# Interface mutations in a minibinder against a Streptomyces Suppressor of fused-like protein

The target was a Suppressor of fused-like domain-containing protein from Streptomyces, possibly represented here by a single domain. Its binding site combined a helical stretch with several loops, presenting aromatic, aliphatic and acidic side chains.

Target sequence: MNRVVRGATGFWGQGDAPVPQVDVVAFKTACHVAARSIRATVGEVTSAGVTPNFHMALITAPGIRSTVLCHTVLPVVAFVARSPQAGAPLADFTSPPAWADAFELGGFRLLGVEELSMPLAAADTSELAEAELEQVRYWHPSTVGELMFNWWD

Starting binder, 89 residues: MSEEELRELVEEFLEEMKRRFRERLRRTDLDSREEIQELMAFAFELKQEMVEEIAEISGKTIQEIKQFLRQYRDEYRPPIDIVRELLRR

Computed backbone of the complex, before any changes:
């Protein structure tokens, strides 16, 4: 079952229980652990703010340039070919590199391109909160990835 | 800060956000999709600045301010709604 869990949009309704937040320090630590395994550098980690609903880091070494995103609510990470642009749907998801297994040691699940590229119509969105469904109706994401990593407010 | 004081603060920032958006919109070349995309980024930046400043002044968390702003949806959505319409053209 391809189910999108409650909180996947990063959006909550008025009166909902407090939204769990991924520890950004844990994400930064995982980035540095992953980068050390391949002697790479971690650039400045961009923390999520009012928008978007993800943290971002660039990991670089000779022949390697990987942008990694970390969801603010779910302990999941994804890789993109290009740095996200404010307001634009994310469509450049790539497969996690082999060295990304270090993120799993940090408690994060790696999201693959197959999952993220899944058309939203094929996914089960019944668990989303009403406030999340309102956002989905407004922004009309095409894929699970666009729903999960967004600039919505 | 009292709820009334927070409401007044939020309303002041909403008016400033709308003013800054209208000014930038007037200077945007509506025949340029690149400039319209930059306008979208600007609209998101305005909201982020507003929420961060309100949180700083009020002593409340960003999440608390975002929840408070839900009652003002009809006032803070129009900049983004306008740019979405422009991008559909």
């Amino acid at each position: 079952m391809n189910r999108v869990v409650r909180g996947a949009t990063g959006f909550w309704g008025q009166g909902d229980a407090p939204v769990p937040q991924v520890d950004v320090v844990a994400f930064k630590t995982a980035c540095h652990v992953a980068a050390r395994s391949i002697r790479a550098t971690v650039g400045e980690v961009t923390s999520a703010g009012v928008t978007p609903n993800f943290h971002m880091a660039l990991i670089t070494a000779p022949g390697i340039r990987s942008t990694v995103l970390c969801h603010t609510v779910l302990p999941v990470v994804a890789f993109v070919a290009r740095s996200p642009q404010a307001g634009a749907p994310l469509a450049d998801f790539t497969s996690p590199p082999a060295w990304a297994d270090a993120f799993e040691l940090g408690g994060f699940r790696l999201l693959g391109v197959e999952e993220l590229s899944m058309p939203l119509a094929a996914a089960d969105t019944s668990e989303l909160a009403e406030a999340e469904l309102e956002q989905v109706r407004y922004w009309h994401p095409s894929t699970v990835g666009e729903l999960m990593f967004n600039w919505w407010d | 800060m009292s709820e009334e004081e927070l409401r007044e603060l939020v309303e002041e920032f909403l008016e400033e956000m709308k003013r800054r958006f209208r000014e930038r919109l007037r200077r945007t070349d509506l025949d340029s999709r690149e400039e319209i995309q930059e306008l979208m980024a600007f609209a998101f930046e305005l909201k982020q600045e507003m929420v961060e400043e309100i949180a700083e002044i009020s002593g409340k968390t960003i999440q608390e301010i975002k929840q408070f702003l839900r009652q003002y949806r009809d006032e803070y959505r129009p900049p983004i709604d306008i740019v979405r319409e422009l991008l559909r053209r």

The binder initially met the target through its second and third helices. Binder Phe44 lay against target Gly87, Trp139 and Trp151, several side chains surrounded target Val50, and basic residues paired with target Glu134 and Asp153. All structures were modelled, so every effect on binding is a prediction rather than a measurement. Each mutant was made from, and compared with, the best design so far, termed the working design.

1. The mutations I62T and K66F replaced two helix 3 residues that touched target Val50, with Lys66 also hydrogen bonding to its backbone. Predicted affinity was about the same, and neither was kept. Thr62 only grazed Val50, while Phe66 lay against it and target Asp153, perhaps offsetting the lost hydrogen bond.

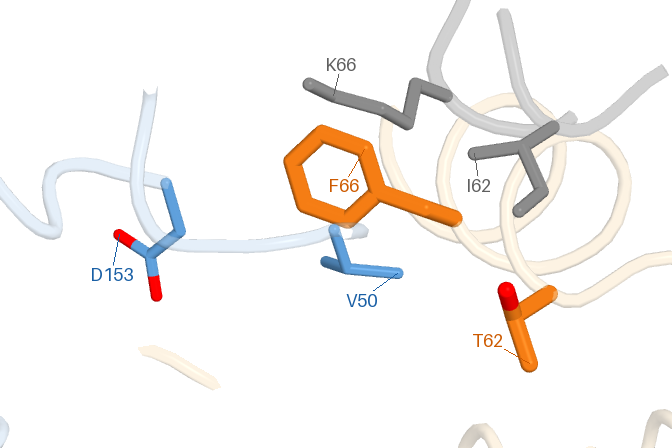
K66F and I62T beside target Val50 and Asp153, with old side chains in gray, new ones in orange and target residues in blue. These views use one predicted model apiece and draw its polar contacts as dashes; the text counts only contacts that most of the models share.

2. Q48L and R70Q altered binder Gln48, which touched target Val50, and Arg70, which met target Phe11 and hydrogen bonded to the Trp12 backbone. The mutant ranked lower and was dropped. It could not be placed reliably on the target, and the two effects could not be separated.

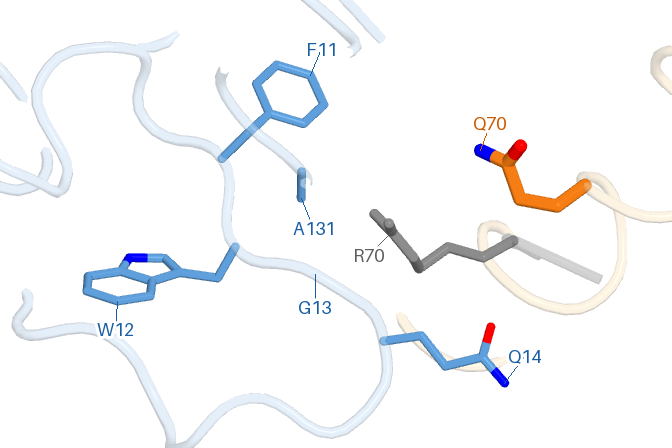
R70Q with target Phe11, Trp12, Gly13, Gln14 and Ala131.

3. A41L enlarged a helix 2 alanine that lightly brushed target Ala86. The result was expected to be a weaker binder and was discarded. Its binding mode was uncertain, although leucine may have been too bulky so near this target loop.

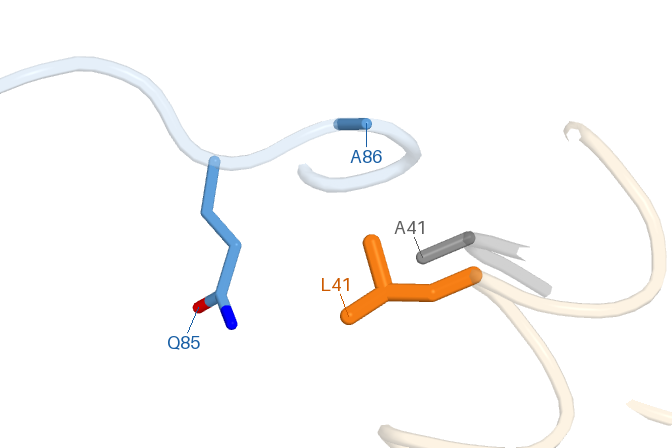
A41L near target Gln85 and Ala86.

4. R84E reversed the charge of a helix 3 residue that lay against target Tyr138 and Trp139 and hydrogen bonded to the Tyr138 backbone. The ranking hardly moved, so Arg84 stayed. Glu84 made no lasting contact, and binder Ile80 left Trp139. In possible compensation, binder Arg73 gained hydrogen bonds to target Gln135 and the Asp153 backbone, and binder Arg77 reached Trp139.

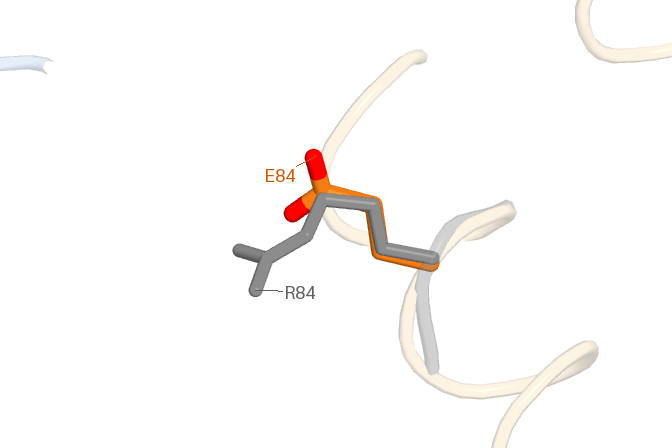
R84E, with the old binder overlaid on the new pose and no target residue near enough to draw.

5. R73K exchanged one basic residue for another at a helix 3 salt bridge to target Glu134. Predicted affinity was essentially unchanged, and arginine was retained. Lys73 formed the same bridge, suggesting that either positive group sufficed.

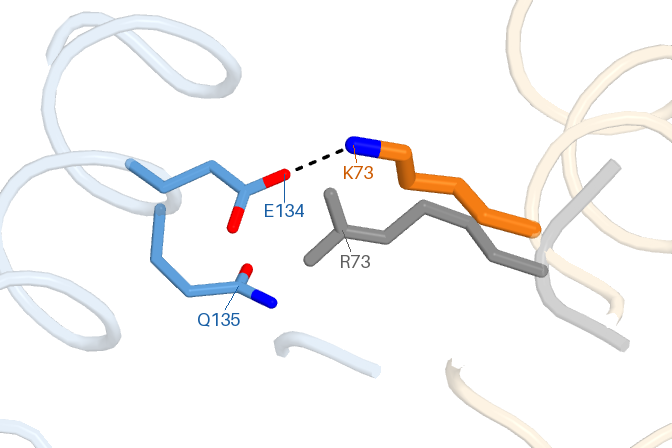
R73K beside target Glu134 and Gln135.

6. K47E and K66A replaced two binder lysines, the first salt bridged to target Asp153 and the second hydrogen bonded to target Val50. This pair ranked lower and was set aside. No dependable pose emerged. Repulsion between Glu47 and Asp153 was plausible, but could not be distinguished from the loss of Lys66.

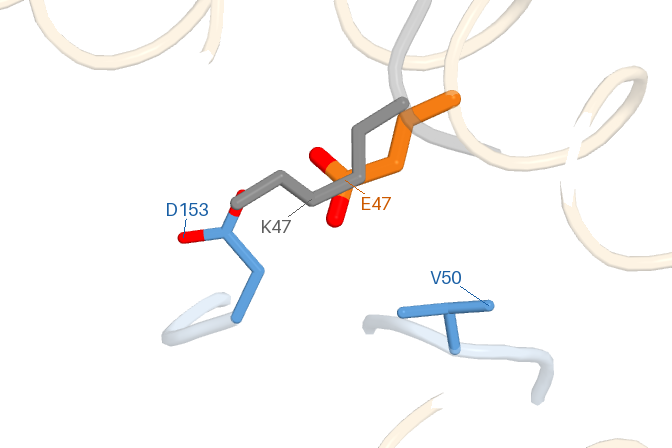
K47E with target Val50 and Asp153.

7. I62F introduced an aromatic ring where binder Ile62 touched target Val50. The mutant ranked about level with the working design and was not adopted. Phe62 covered target Gly49 as well as Val50, but the broader contact apparently added little.

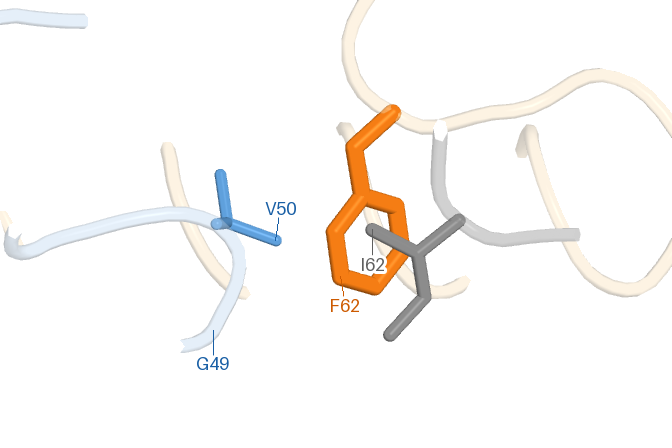
I62F near target Gly49 and Val50.

8. D81F replaced a helix 3 aspartate that touched and hydrogen bonded to target Tyr138. Predicted affinity held steady, and Asp81 remained. Phe81 rested against target Tyr138 and Trp139, so aromatic packing may have balanced the missing hydrogen bond.

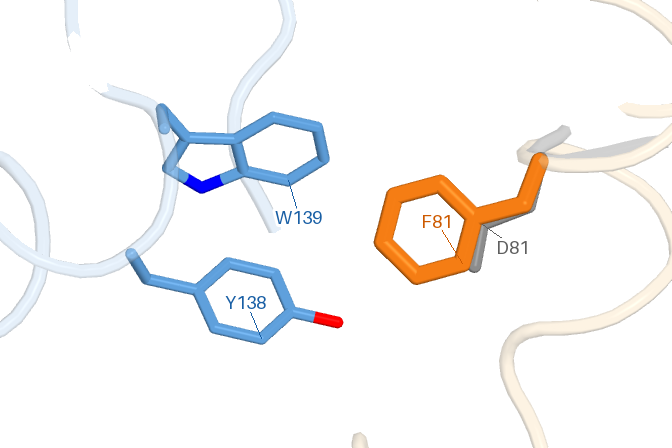
D81F with target Tyr138 and Trp139, the old binder overlaid on the new pose.

9. R84H returned to the binder arginine that contacted target Tyr138 and Trp139. Predicted affinity was higher, and this mutant became the working design. His84 kept both neighbours without the backbone hydrogen bond, while binder Arg77 lost its packing against Tyr138. A compact ring may have suited this aromatic patch better than either charged side chain.

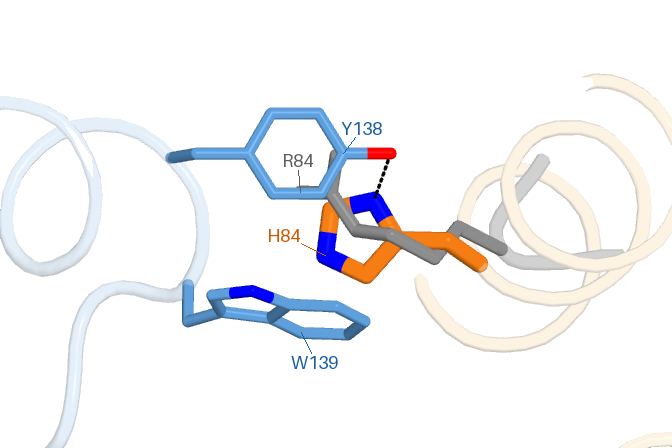
R84H beside target Tyr138 and Trp139.

10. I62K and Q67M changed two helix 3 residues that, in this model, only skimmed the target, Ile62 at Gly49 and Val50, and Gln67 at Gln14. The mutant ranked lower and was rejected. Neither new residue held a contact, and binder Arg77 stopped packing against target Asp153. Either mutation could have been responsible.

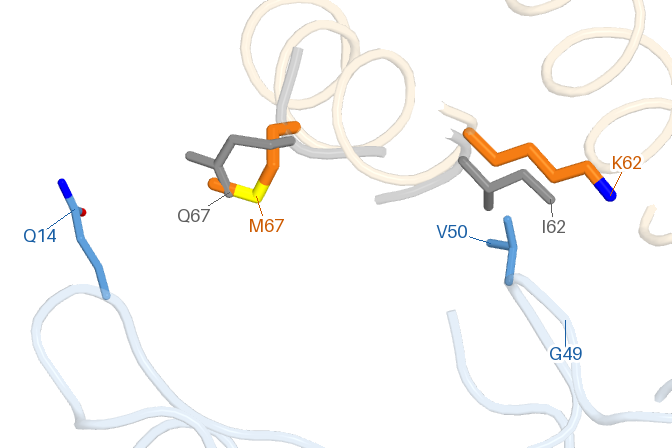
I62K and Q67M with target Gln14, Gly49 and Val50.

11. Q48S and R70H replaced binder Gln48, on target Val50, and Arg70, by then only grazing target Trp12 and Gln14. Expected to be a stronger binder, this mutant became the working design. In a shifted pose, Ser48 still touched Val50 and His70 met target Phe11 and Glu134. Binder Glu52 reached Val50 and Arg73 formed a salt bridge with Glu134, while binder Met40 left target Gly87 and Phe44 left target Thr51 and Trp151. The new seating probably helped, though neither mutation could be credited alone.

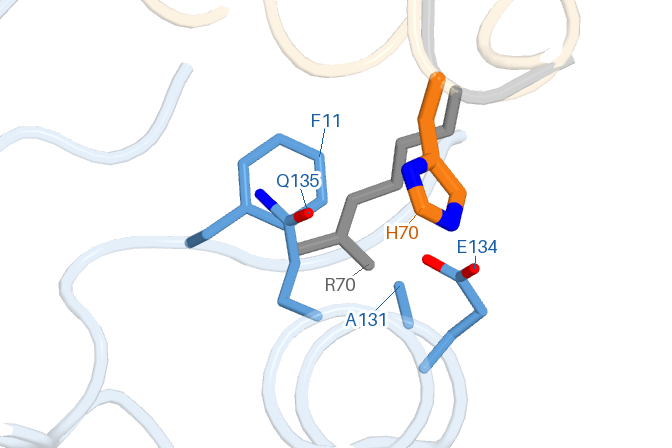
R70H with target Phe11, Ala131, Glu134 and Gln135, the old binder overlaid on the new pose.

12. F68N put a small polar residue in place of a helix 3 ring that rested on target Gln14. Predicted affinity was far lower, so Phe68 stayed. Asn68 had no stable partner, and the pose moved. Binder Met40 and Phe44 regained their earlier contacts, but His70 lost target Phe11 and Glu134, and Arg73 its packing on Glu134. The ring may therefore have steadied the newer orientation.

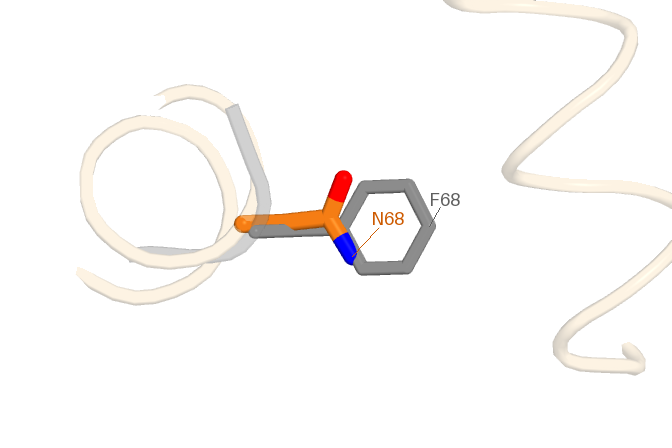
F68N, with the old binder overlaid on the new pose and no target residue near enough to draw.

13. Q63E added a negative charge to a helix 3 position lying against target Trp12. The mutant ranked lower and was not carried forward. Glu63 scarcely reached Trp12, and the pose shifted with the same gains and losses elsewhere as for F68N. A carboxylate, being costly to desolvate, probably suited the indole less well than an amide.

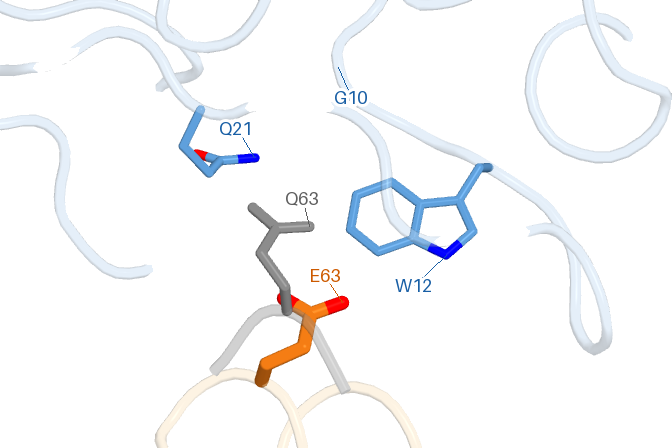
Q63E near target Gly10, Trp12 and Gln21.

14. K47P and I80F altered a helix 2 contact with target Asp153 and a helix 3 contact with target Trp139, respectively. A much weaker binder was predicted, and the pair was discarded. No reliable complex was obtained. Proline tends to disrupt helices, although this mutant alone could not establish the cause.

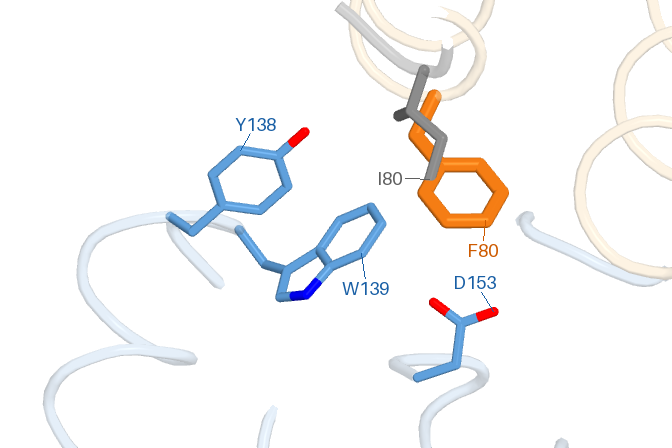
I80F with target Tyr138, Trp139 and Asp153.

15. S48A and F68I replaced binder residues touching target Val50 and Gln14, respectively. The mutant ranked far lower and was dropped. Ala48 still met Val50, but Ile68 had no persistent contact. Binder Phe44 regained target Trp151, whereas His70 left target Phe11 and Arg73 lost target Glu134, including the salt bridge. The resemblance to F68N pointed to the missing ring, without excluding an effect of S48A.

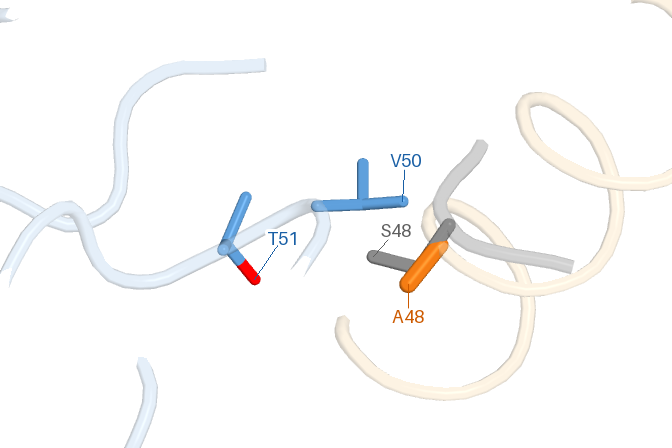
S48A beside target Val50 and Thr51.

16. R73H replaced the binder arginine that packed against target Glu134 and formed a salt bridge with it. Predicted affinity was much lower, and Arg73 was kept. The pose shifted, with His73 touching target Tyr138 instead. Binder His70 and Arg77 also lost Glu134, and Arg77 its hydrogen bond to target Gln135. Since lysine had been tolerated earlier, histidine probably lacked the necessary reach and charge.

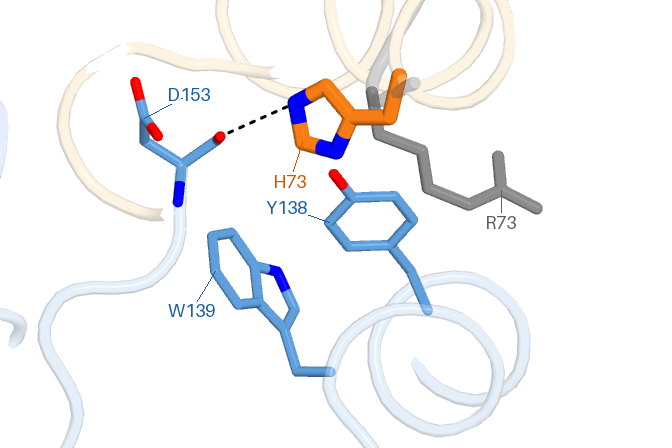
R73H with target Tyr138, Trp139 and Asp153, the old binder overlaid on the new pose.

17. I80F, made singly, enlarged the helix 3 residue lying on target Trp139. This mutant ranked higher and became the working design. Phe80 kept that contact, binder Phe44 regained target Trp151, and the binder's Arg77 backbone hydrogen bonded to target Tyr138, although His70 left target Glu134. Ring-to-ring packing plausibly explained the gain, which also implicated proline in mutant 14.

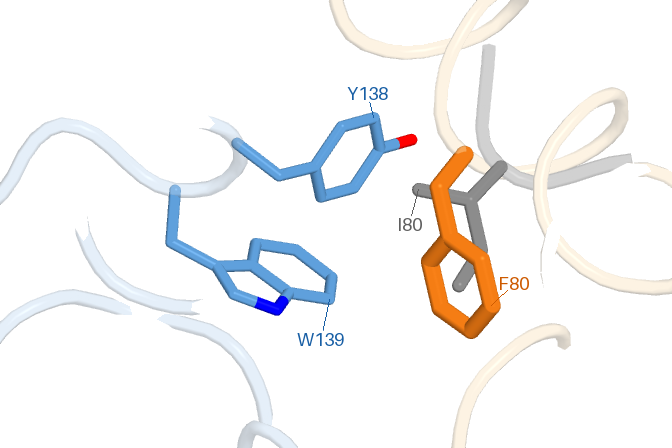
I80F beside target Tyr138 and Trp139.

18. V51Y placed tyrosine in helix 2, where binder Val51 touched target Val50. The mutant was expected to be a far weaker binder and was rejected. Tyr51 met Val50 and hydrogen bonded to target Asp153, but the pose moved. Despite some new contacts, binder Phe44, Glu52 and Gln67 lost target Trp139, Val50 and Trp12, respectively. The bulky ring may have levered the binder out of position.

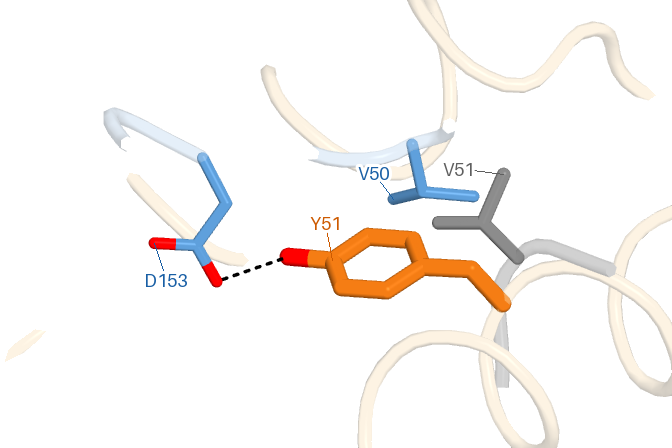
V51Y near target Val50 and Asp153.

The best design overall was mutant 17, carrying Q48S, R70H, I80F and R84H. It ranked far higher than the starting binder, and its interface was predicted with confidence.

Final sequence: MSEEELRELVEEFLEEMKRRFRERLRRTDLDSREEIQELMAFAFELKSEMVEEIAEISGKTIQEIKQFLHQYRDEYRPPFDIVHELLRR

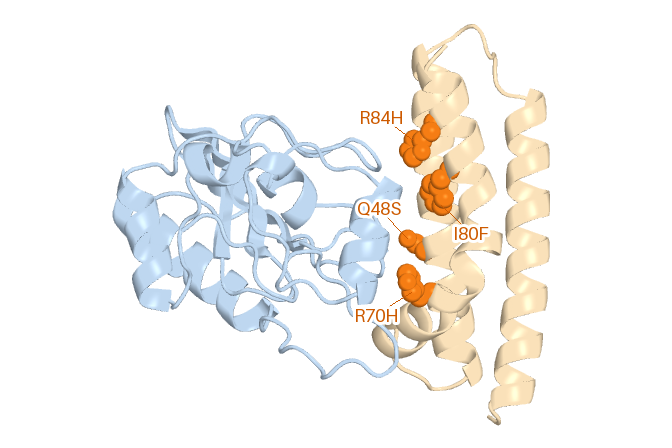
The final complex, with the target in pale blue, the binder in pale orange and side chains that differ from the start as orange spheres.

Taken together, the predictions favored rings around target Trp139, supplied by binder Phe44, Phe80 and His84. They also favored long, positive side chains at the target's acidic residues, with binder Arg73 and Arg77 pairing with Glu134 and binder Lys47 with Asp153. Near the target loop from Phe11 to Gln14, the preferred binder residues were an aromatic Phe68, a neutral Gln63 and His70, the last tested only alongside Ser48. Target Val50 was enclosed by binder Ser48, Val51, Glu52, Ile62 and Lys66, with a compact side chain preferred at 51 and some latitude at 62. The models argued against bulk at binder positions 41 and 51, negative charge at 63, loss of the ring at 68, histidine at 73 and, less directly, proline or glutamate at 47.